Mutating a minibinder against an N-acetyltransferase domain-containing protein

Our target is an N-acetyltransferase domain-containing protein from Gammaproteobacteria: MNKVVFRNCDENSEYWVALEKLFQTEWSDFQFVDTYKLESNLPPVIVALRENQVIGGLAYSRFKEPHGDSEVIWLNAVFVSNEWRGQGIASELINRGVRQVSATTQSNLYAYTNVPSLYESLDWLAVDIESELNHKVMKVPL

We start from this minibinder: MDKRTELRVLRVTREDLRRLKRGEWVEAEGERARVTSVMIFYVEGDEAVKLVLAEGENADYLFEPAPQ

A model of the two together, with the target as the first chain:
Amino acid sequence: MNKVVFRNCDENSEYWVALEKLFQTEWSDFQFVDTYKLESNLPPVIVALRENQVIGGLAYSRFKEPHGDSEVIWLNAVFVSNEWRGQGIASELINRGVRQVSATTQSNLYAYTNVPSLYESLDWLAVDIESELNHKVMKVPL
Amino acid sequence: MDKRTELRVLRVTREDLRRLKRGEWVEAEGERARVTSVMIFYVEGDEAVKLVLAEGENADYLFEPAPQ
Repeated sequence: MNKVVFRNCDENSEYWVALEKLFQTEWSDFQFVDTYKLESNLPPVIVALRENQVIGGLAYSRFKEPHGDSEVIWLNAVFVSNEWRGQGIASELINRGVRQVSATTQSNLYAYTNVPSLYESLDWLAVDIESELNHKVMKVPL
Repeated sequence: MDKRTELRVLRVTREDLRRLKRGEWVEAEGERARVTSVMIFYVEGDEAVKLVLAEGENADYLFEPAPQ
């Protein structure tokens, strides 16, 4: 029915600026320059496309492991346009995001989220952290 | 292999959180802790959230913004 295509892209991709703009519709201060610095060495972002338009995406950052002493890759931003929600696009972005990081040496991939049930449905586990915010740290073994 | 120290969550004002930078020392539950990692995270439906991790002798500390 609706054809959604997923692509990895970097700063040279035609979709890079489009994804940044899409994220800015949700987070007005979003800028890739804050997370994708030269020294960060992060994997490409993943975009979801419909008829060559960016309708969603996933980006990474580096942050320290909760119980470790090294900085590792985390999911940093995951967003799907409102009109395209409810079709499993976020889940597919996350699953593709996991596969991309599984080729690295880090043991777990982490996320900070207010929708832990989505991540649990994808076999992620809550990190044992007591928080009173409506947010959780989630992890998945790689 | 031994488990690492306990991880505790502390809530601070957004103003105090904004000033915390990697490598600085911060008071956490009666001890000094060294900020080891800082990052902004983007959570759908919410403002962007700065998270700070710091290491103390008794625990690791995750600093979150206080609810508004």

Every structure and every effect on binding here is a computer prediction, with nothing measured.

We begin with E64L, at a binder strand position where glutamate hydrogen-bonds to target Y112 and touches L133. The mutation is predicted to destabilize the complex greatly. Leucine still meets Y112 but cannot hydrogen-bond to it, and binder F41 loses contact with that ring too. This spot probably needs a polar partner. The starting design remains our reference, the best so far.

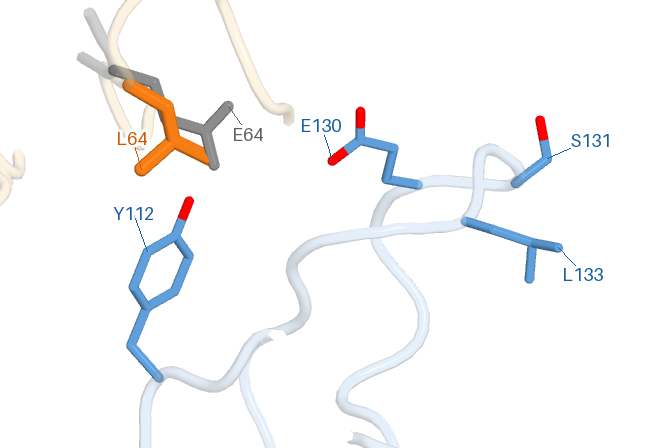
E64L beside target Y112, E130, S131 and L133, with the old side chain gray, the new one orange and target residues blue. Dashes in these pictures mark polar contacts in a single prediction; the text counts only contacts that most of the models share.

Next comes R4S+R22H. Both arginines sit in binder loops: R4 has no steady partner, while R22 forms a salt bridge with target E71. The candidate underperforms badly in silico. Neither new residue engages the target. The lost bridge is a plausible cause, though we cannot separate the mutations.

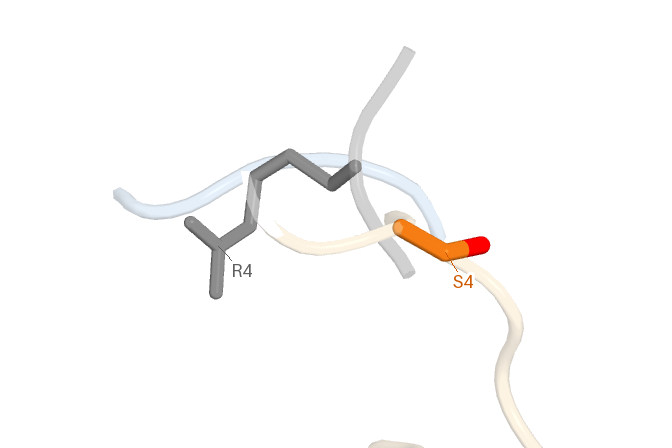
R4S, with the old binder overlaid on the new pose and no target residue near enough to draw.

Now consider D46E. This loop aspartate hydrogen-bonds to target N114 and H135, and through its backbone to W27. The predicted effect is positive, and the candidate becomes the reference. Glutamate keeps those bonds and also rests against H135, which binder V43 stops touching. Its extra methylene may let it lie more comfortably along the histidine.

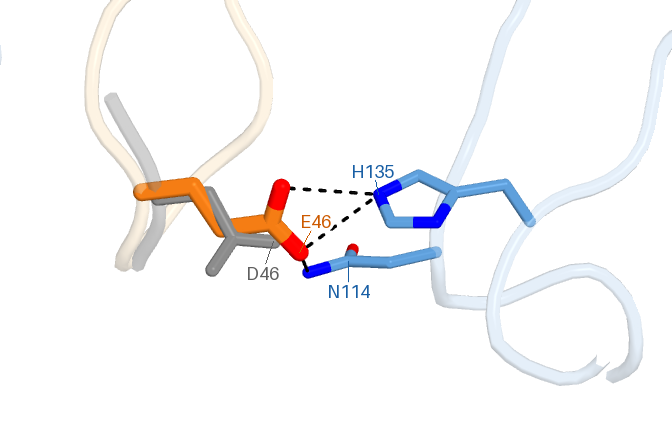
D46E with target N114 and H135.

E46L+L51Y changes that same glutamate, along with a strand leucine lying against target F63 and Y112. The predicted effect is strongly negative, and no reliable binding arrangement emerges. Leucine cannot make the side-chain bonds to N114 and H135, and tyrosine may crowd the aromatic rings; either could be responsible.

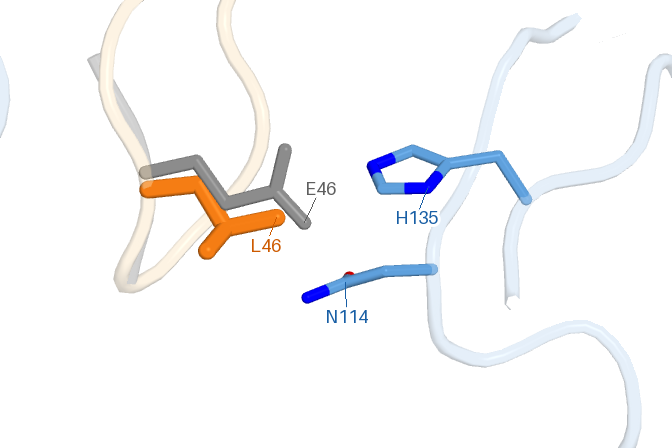
E46L with target N114 and H135.

In E55L+E64Q we replace two strand glutamates. In the current reference, E55 lies near the like-charged target D69, and E64 hydrogen-bonds to Y112 and the backbone of E132. This pair is predicted to destabilize the complex severely. Neither replacement holds a steady contact, and binder S37 loses its hydrogen bonds to target K64 and E71. Any relief from repulsion is apparently outweighed.

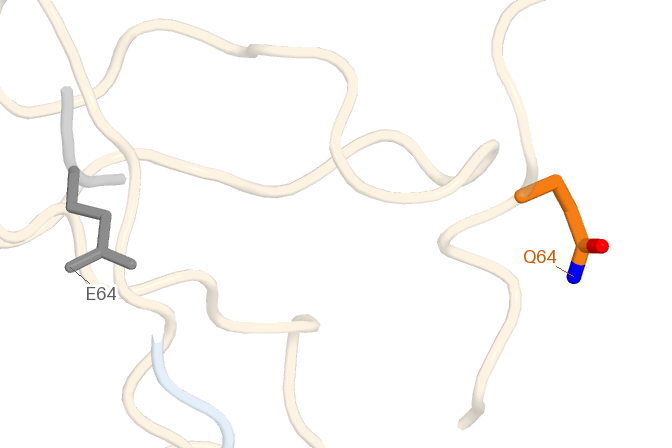
E64Q, with the old binder superimposed on the new pose and no target residue within drawing range.

V43A+E55Q pairs that glutamate near D69 with a loop valine that touches target Y112 and N114 and bonds through its backbone to W27. In silico, it underperforms by a wide margin. Alanine keeps the backbone bond and N114 but no longer reaches Y112, while glutamine only grazes D69. Lost nonpolar cover on Y112 may contribute, although both mutations are suspects.

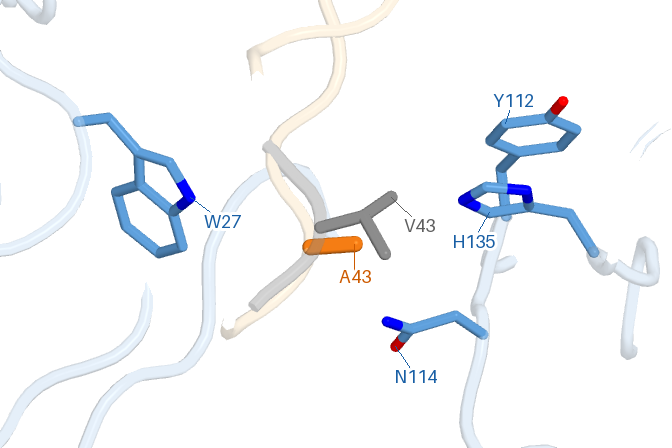
V43A among target W27, Y112, N114 and H135.

We return to the binder's N-terminal loop with R4T. In this reference, R4 forms a salt bridge with target D69. The predicted effect is negative. Threonine finds no lasting partner, which suggests that a long, positive side chain is useful near this acidic loop, even though the starting model lacked the bridge.

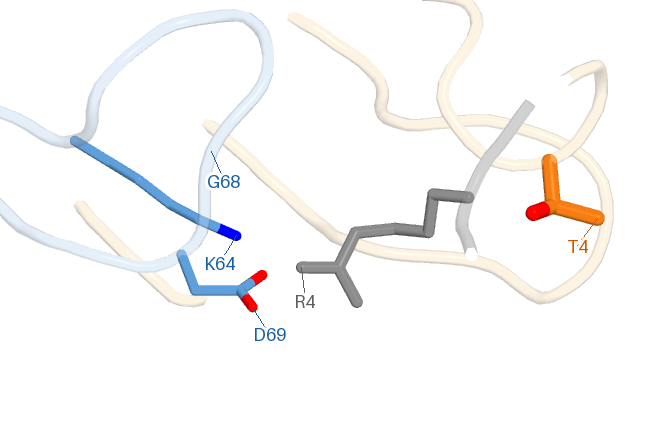
R4T near target K64, G68 and D69.

Y42L takes us to a binder loop tyrosine that nestles among target W27, F30, N76 and A77, with a backbone-to-backbone hydrogen bond to N76. The candidate falls far short of the reference in silico, and its placement on the target becomes uncertain. Leucine is hydrophobic too, but probably lacks the reach and flat face to fill this aromatic pocket.

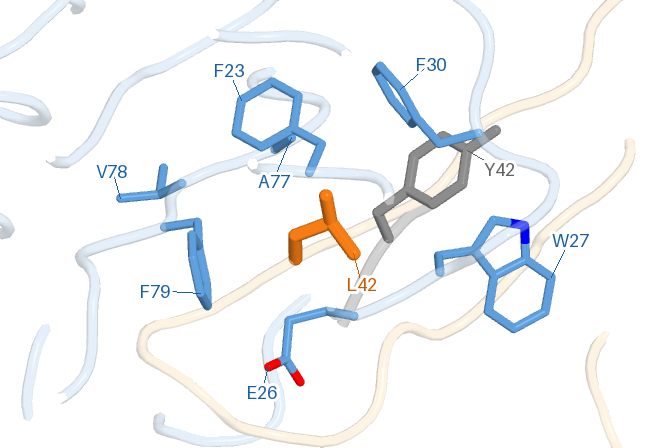
Y42L amid target F23, E26, W27, F30, A77, V78 and F79.

Here is E55L alone, again removing the glutamate near target D69. It is predicted to destabilize the complex sharply. Leucine makes no steady contact, the binder shifts, and hydrogen bonds disappear from binder S37 to target K64 and E71 and from binder E46 to target W27. This mutation could thus account for the E55L+E64Q result, though its local contacts do not explain the shift.

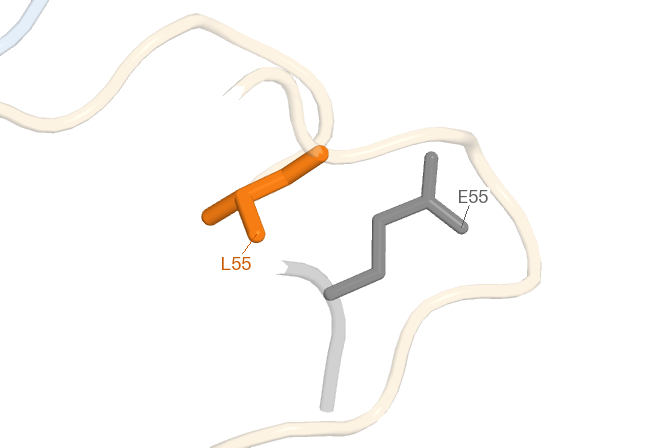
E55L, with the old binder aligned to the new pose and no target residue close enough to show.

M1R+F41V changes the binder's first residue, which has no steady contact, and a strand phenylalanine lying against target F63 and W74. This candidate outperforms in silico and becomes the reference. R1 stays free, V41 touches target Y112, and binder M39, S37 and I40 gain contacts with target W74, E71 and D34, respectively. A smaller side chain may let the strand settle closer, but valine is never tested alone.

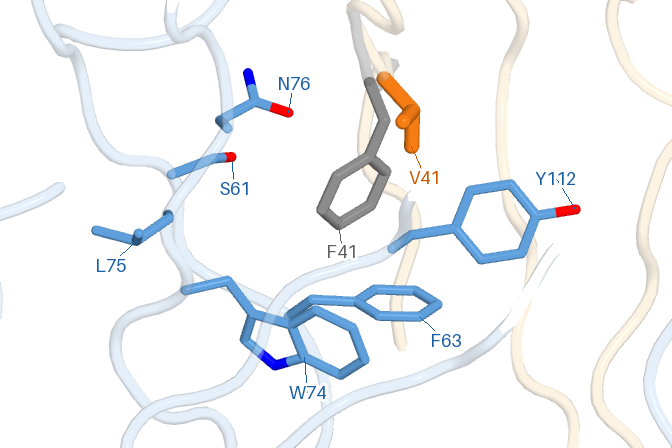
F41V with target S61, F63, W74, L75, N76 and Y112.

We turn to R11F+V49I, both on binder strands. R11 rests against target E132, and V49 currently has no steady partner. The predicted effect is heavily negative, with no trustworthy docked structure. Phenylalanine may suit that acidic loop poorly, or isoleucine may disturb the binder's own packing.

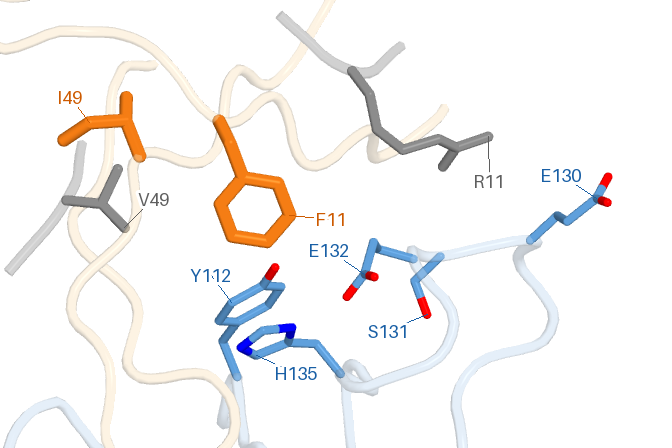
R11F+V49I placed on the earlier design's pose, with target Y112, E130, S131, E132 and H135.

Now take E44P+L53Y. Loop residue E44 touches target F79, forms a salt bridge with R85 and bonds through its backbone to N114; strand residue L53 lies against F63 and K64. Together the mutations are predicted to stabilize the complex, and we carry both forward. Proline gives up F79 and R85, keeps the backbone bond and meets W27, while tyrosine retains leucine's partners. Proline may stiffen the loop in a useful shape, though the credit belongs to the pair.

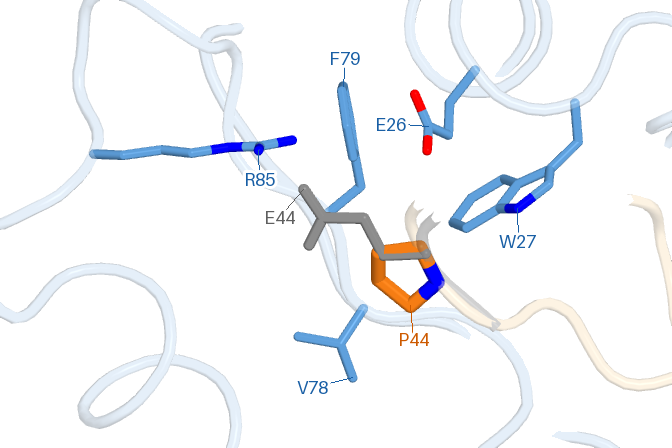
E44P with target E26, W27, V78, F79 and R85.

V38F+P44N replaces that proline beside W27, plus a strand valine that just brushes target R62 and F63. The candidate underperforms drastically in silico, leaving no dependable pose to inspect. Asparagine could loosen the loop, or phenylalanine could be too bulky for its position.

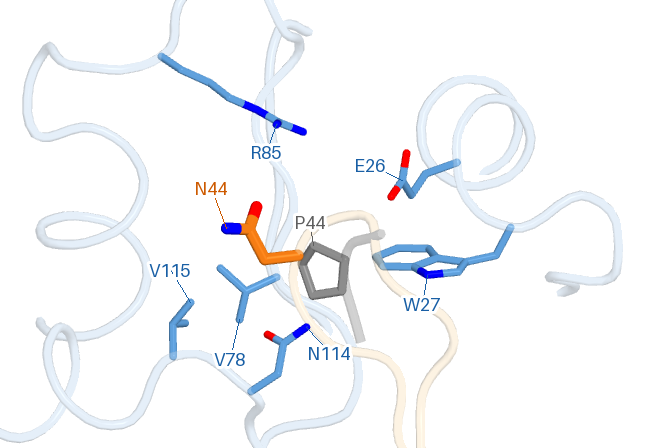
P44N mapped onto the earlier design's pose, with target E26, W27, V78, R85, N114 and V115.

With E46D+Y53F, we shorten the glutamate bonded to target N114 and H135 and remove the hydroxyl from the tyrosine against F63 and K64. The predicted effect is about neutral, so the reference stays. Aspartate keeps only its backbone bond to W27, binder V43 regains H135, and phenylalanine holds tyrosine's contacts. The hydroxyl seems dispensable, and glutamate's earlier advantage may depend on its surroundings.

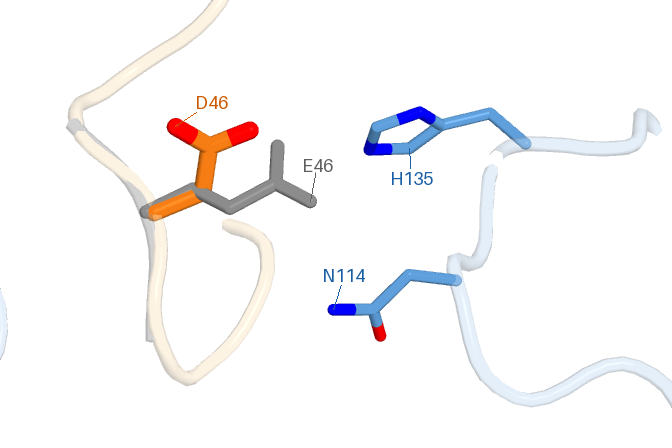
E46D beside target N114 and H135.

Y53A+E55V alters the same tyrosine and the nearby glutamate, which in this reference forms a salt bridge with target K64. The candidate performs about as well in silico and is not adopted. Alanine still touches F63 and K64, valine has no steady partner, and binder D60 comes against target K64, perhaps compensating. So neither a large residue at 53 nor this bridge appears essential here.

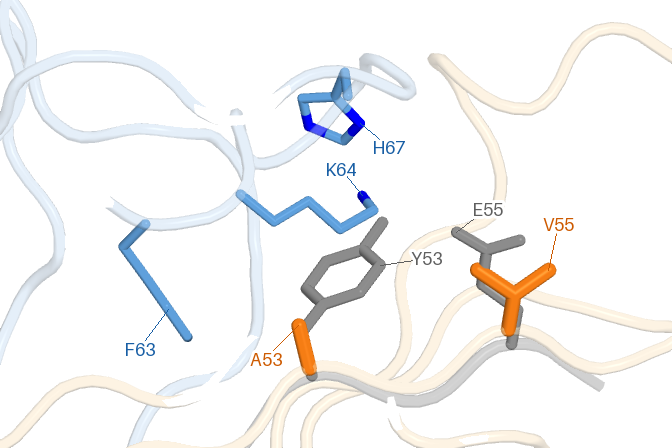
Y53A+E55V with target F63, K64 and H67.

S37N+P65F involves two binder strands. S37 touches target F63 and hydrogen-bonds to E71 and the backbone of K64, while P65 only skims Y112. The pair is predicted to destabilize the complex. Asparagine keeps the E71 bond but loses the one to K64, phenylalanine finds no partner, and binder E64 stops resting against target E132. Either mutation could be responsible.

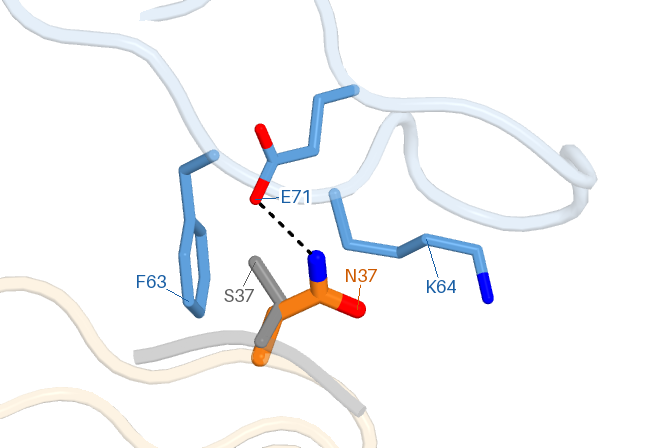
S37N with target F63, K64 and E71.

S37F changes only that serine, with its bonds to target K64 and E71. Predicted binding is essentially unchanged, and we keep the reference. Phenylalanine loses the hydrogen bonds but lies against F63, K64 and E71, so added surface may make up for them. A lost hydrogen bond alone is therefore a weak explanation for the previous result.

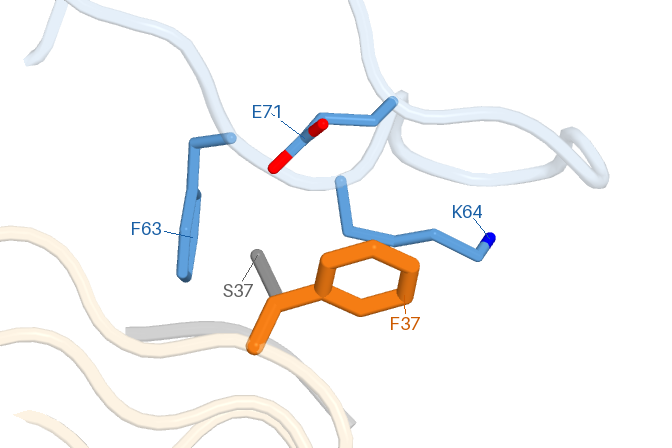
S37F against target F63, K64 and E71.

The best design overall carries M1R+F41V+E44P+D46E+L53Y. It far outperforms the start in silico, with a confidently predicted interface: RDKRTELRVLRVTREDLRRLKRGEWVEAEGERARVTSVMIVYVPGEEAVKLVYAEGENADYLFEPAPQ

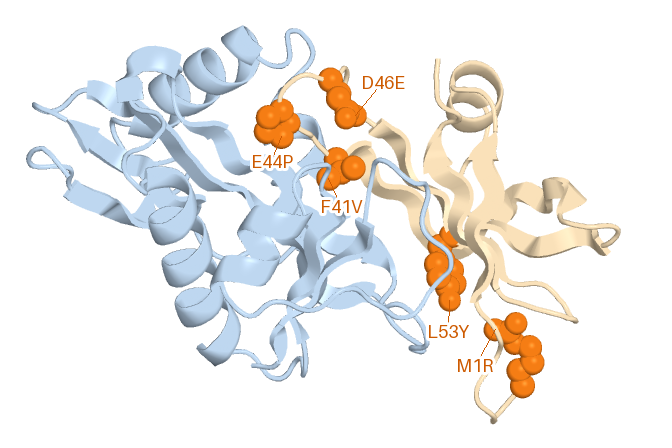
The final complex, with the target pale blue, the binder pale orange and side chains that differ from the start as orange spheres.

So what does this target want? The predictions favor a binder strand and loop, positions 40 to 46, whose backbone hydrogen-bonds to target N76, W27, N114 and E26. Within that stretch, they favor aromatic Y42 in the pocket by W27 and F30, valine at 43 against Y112, and an acidic residue at 46 near N114 and H135. Valine at 41 and proline at 44 fit well, though each arrives with a companion mutation.

Around this core, the models favor nonpolar binder M39 and L51 against target F63, binder E64 hydrogen-bonded to Y112, and arginines at 4, 11 and 22 facing acidic target residues, with weaker evidence for the paired changes at 11 and 22. Positions 37 and 53 tolerate both small and aromatic side chains. The predictions argue against leucine at 42 or 64, and call for caution at 55, where leucine is very costly in one background but valine, alongside Y53A, is tolerated in another.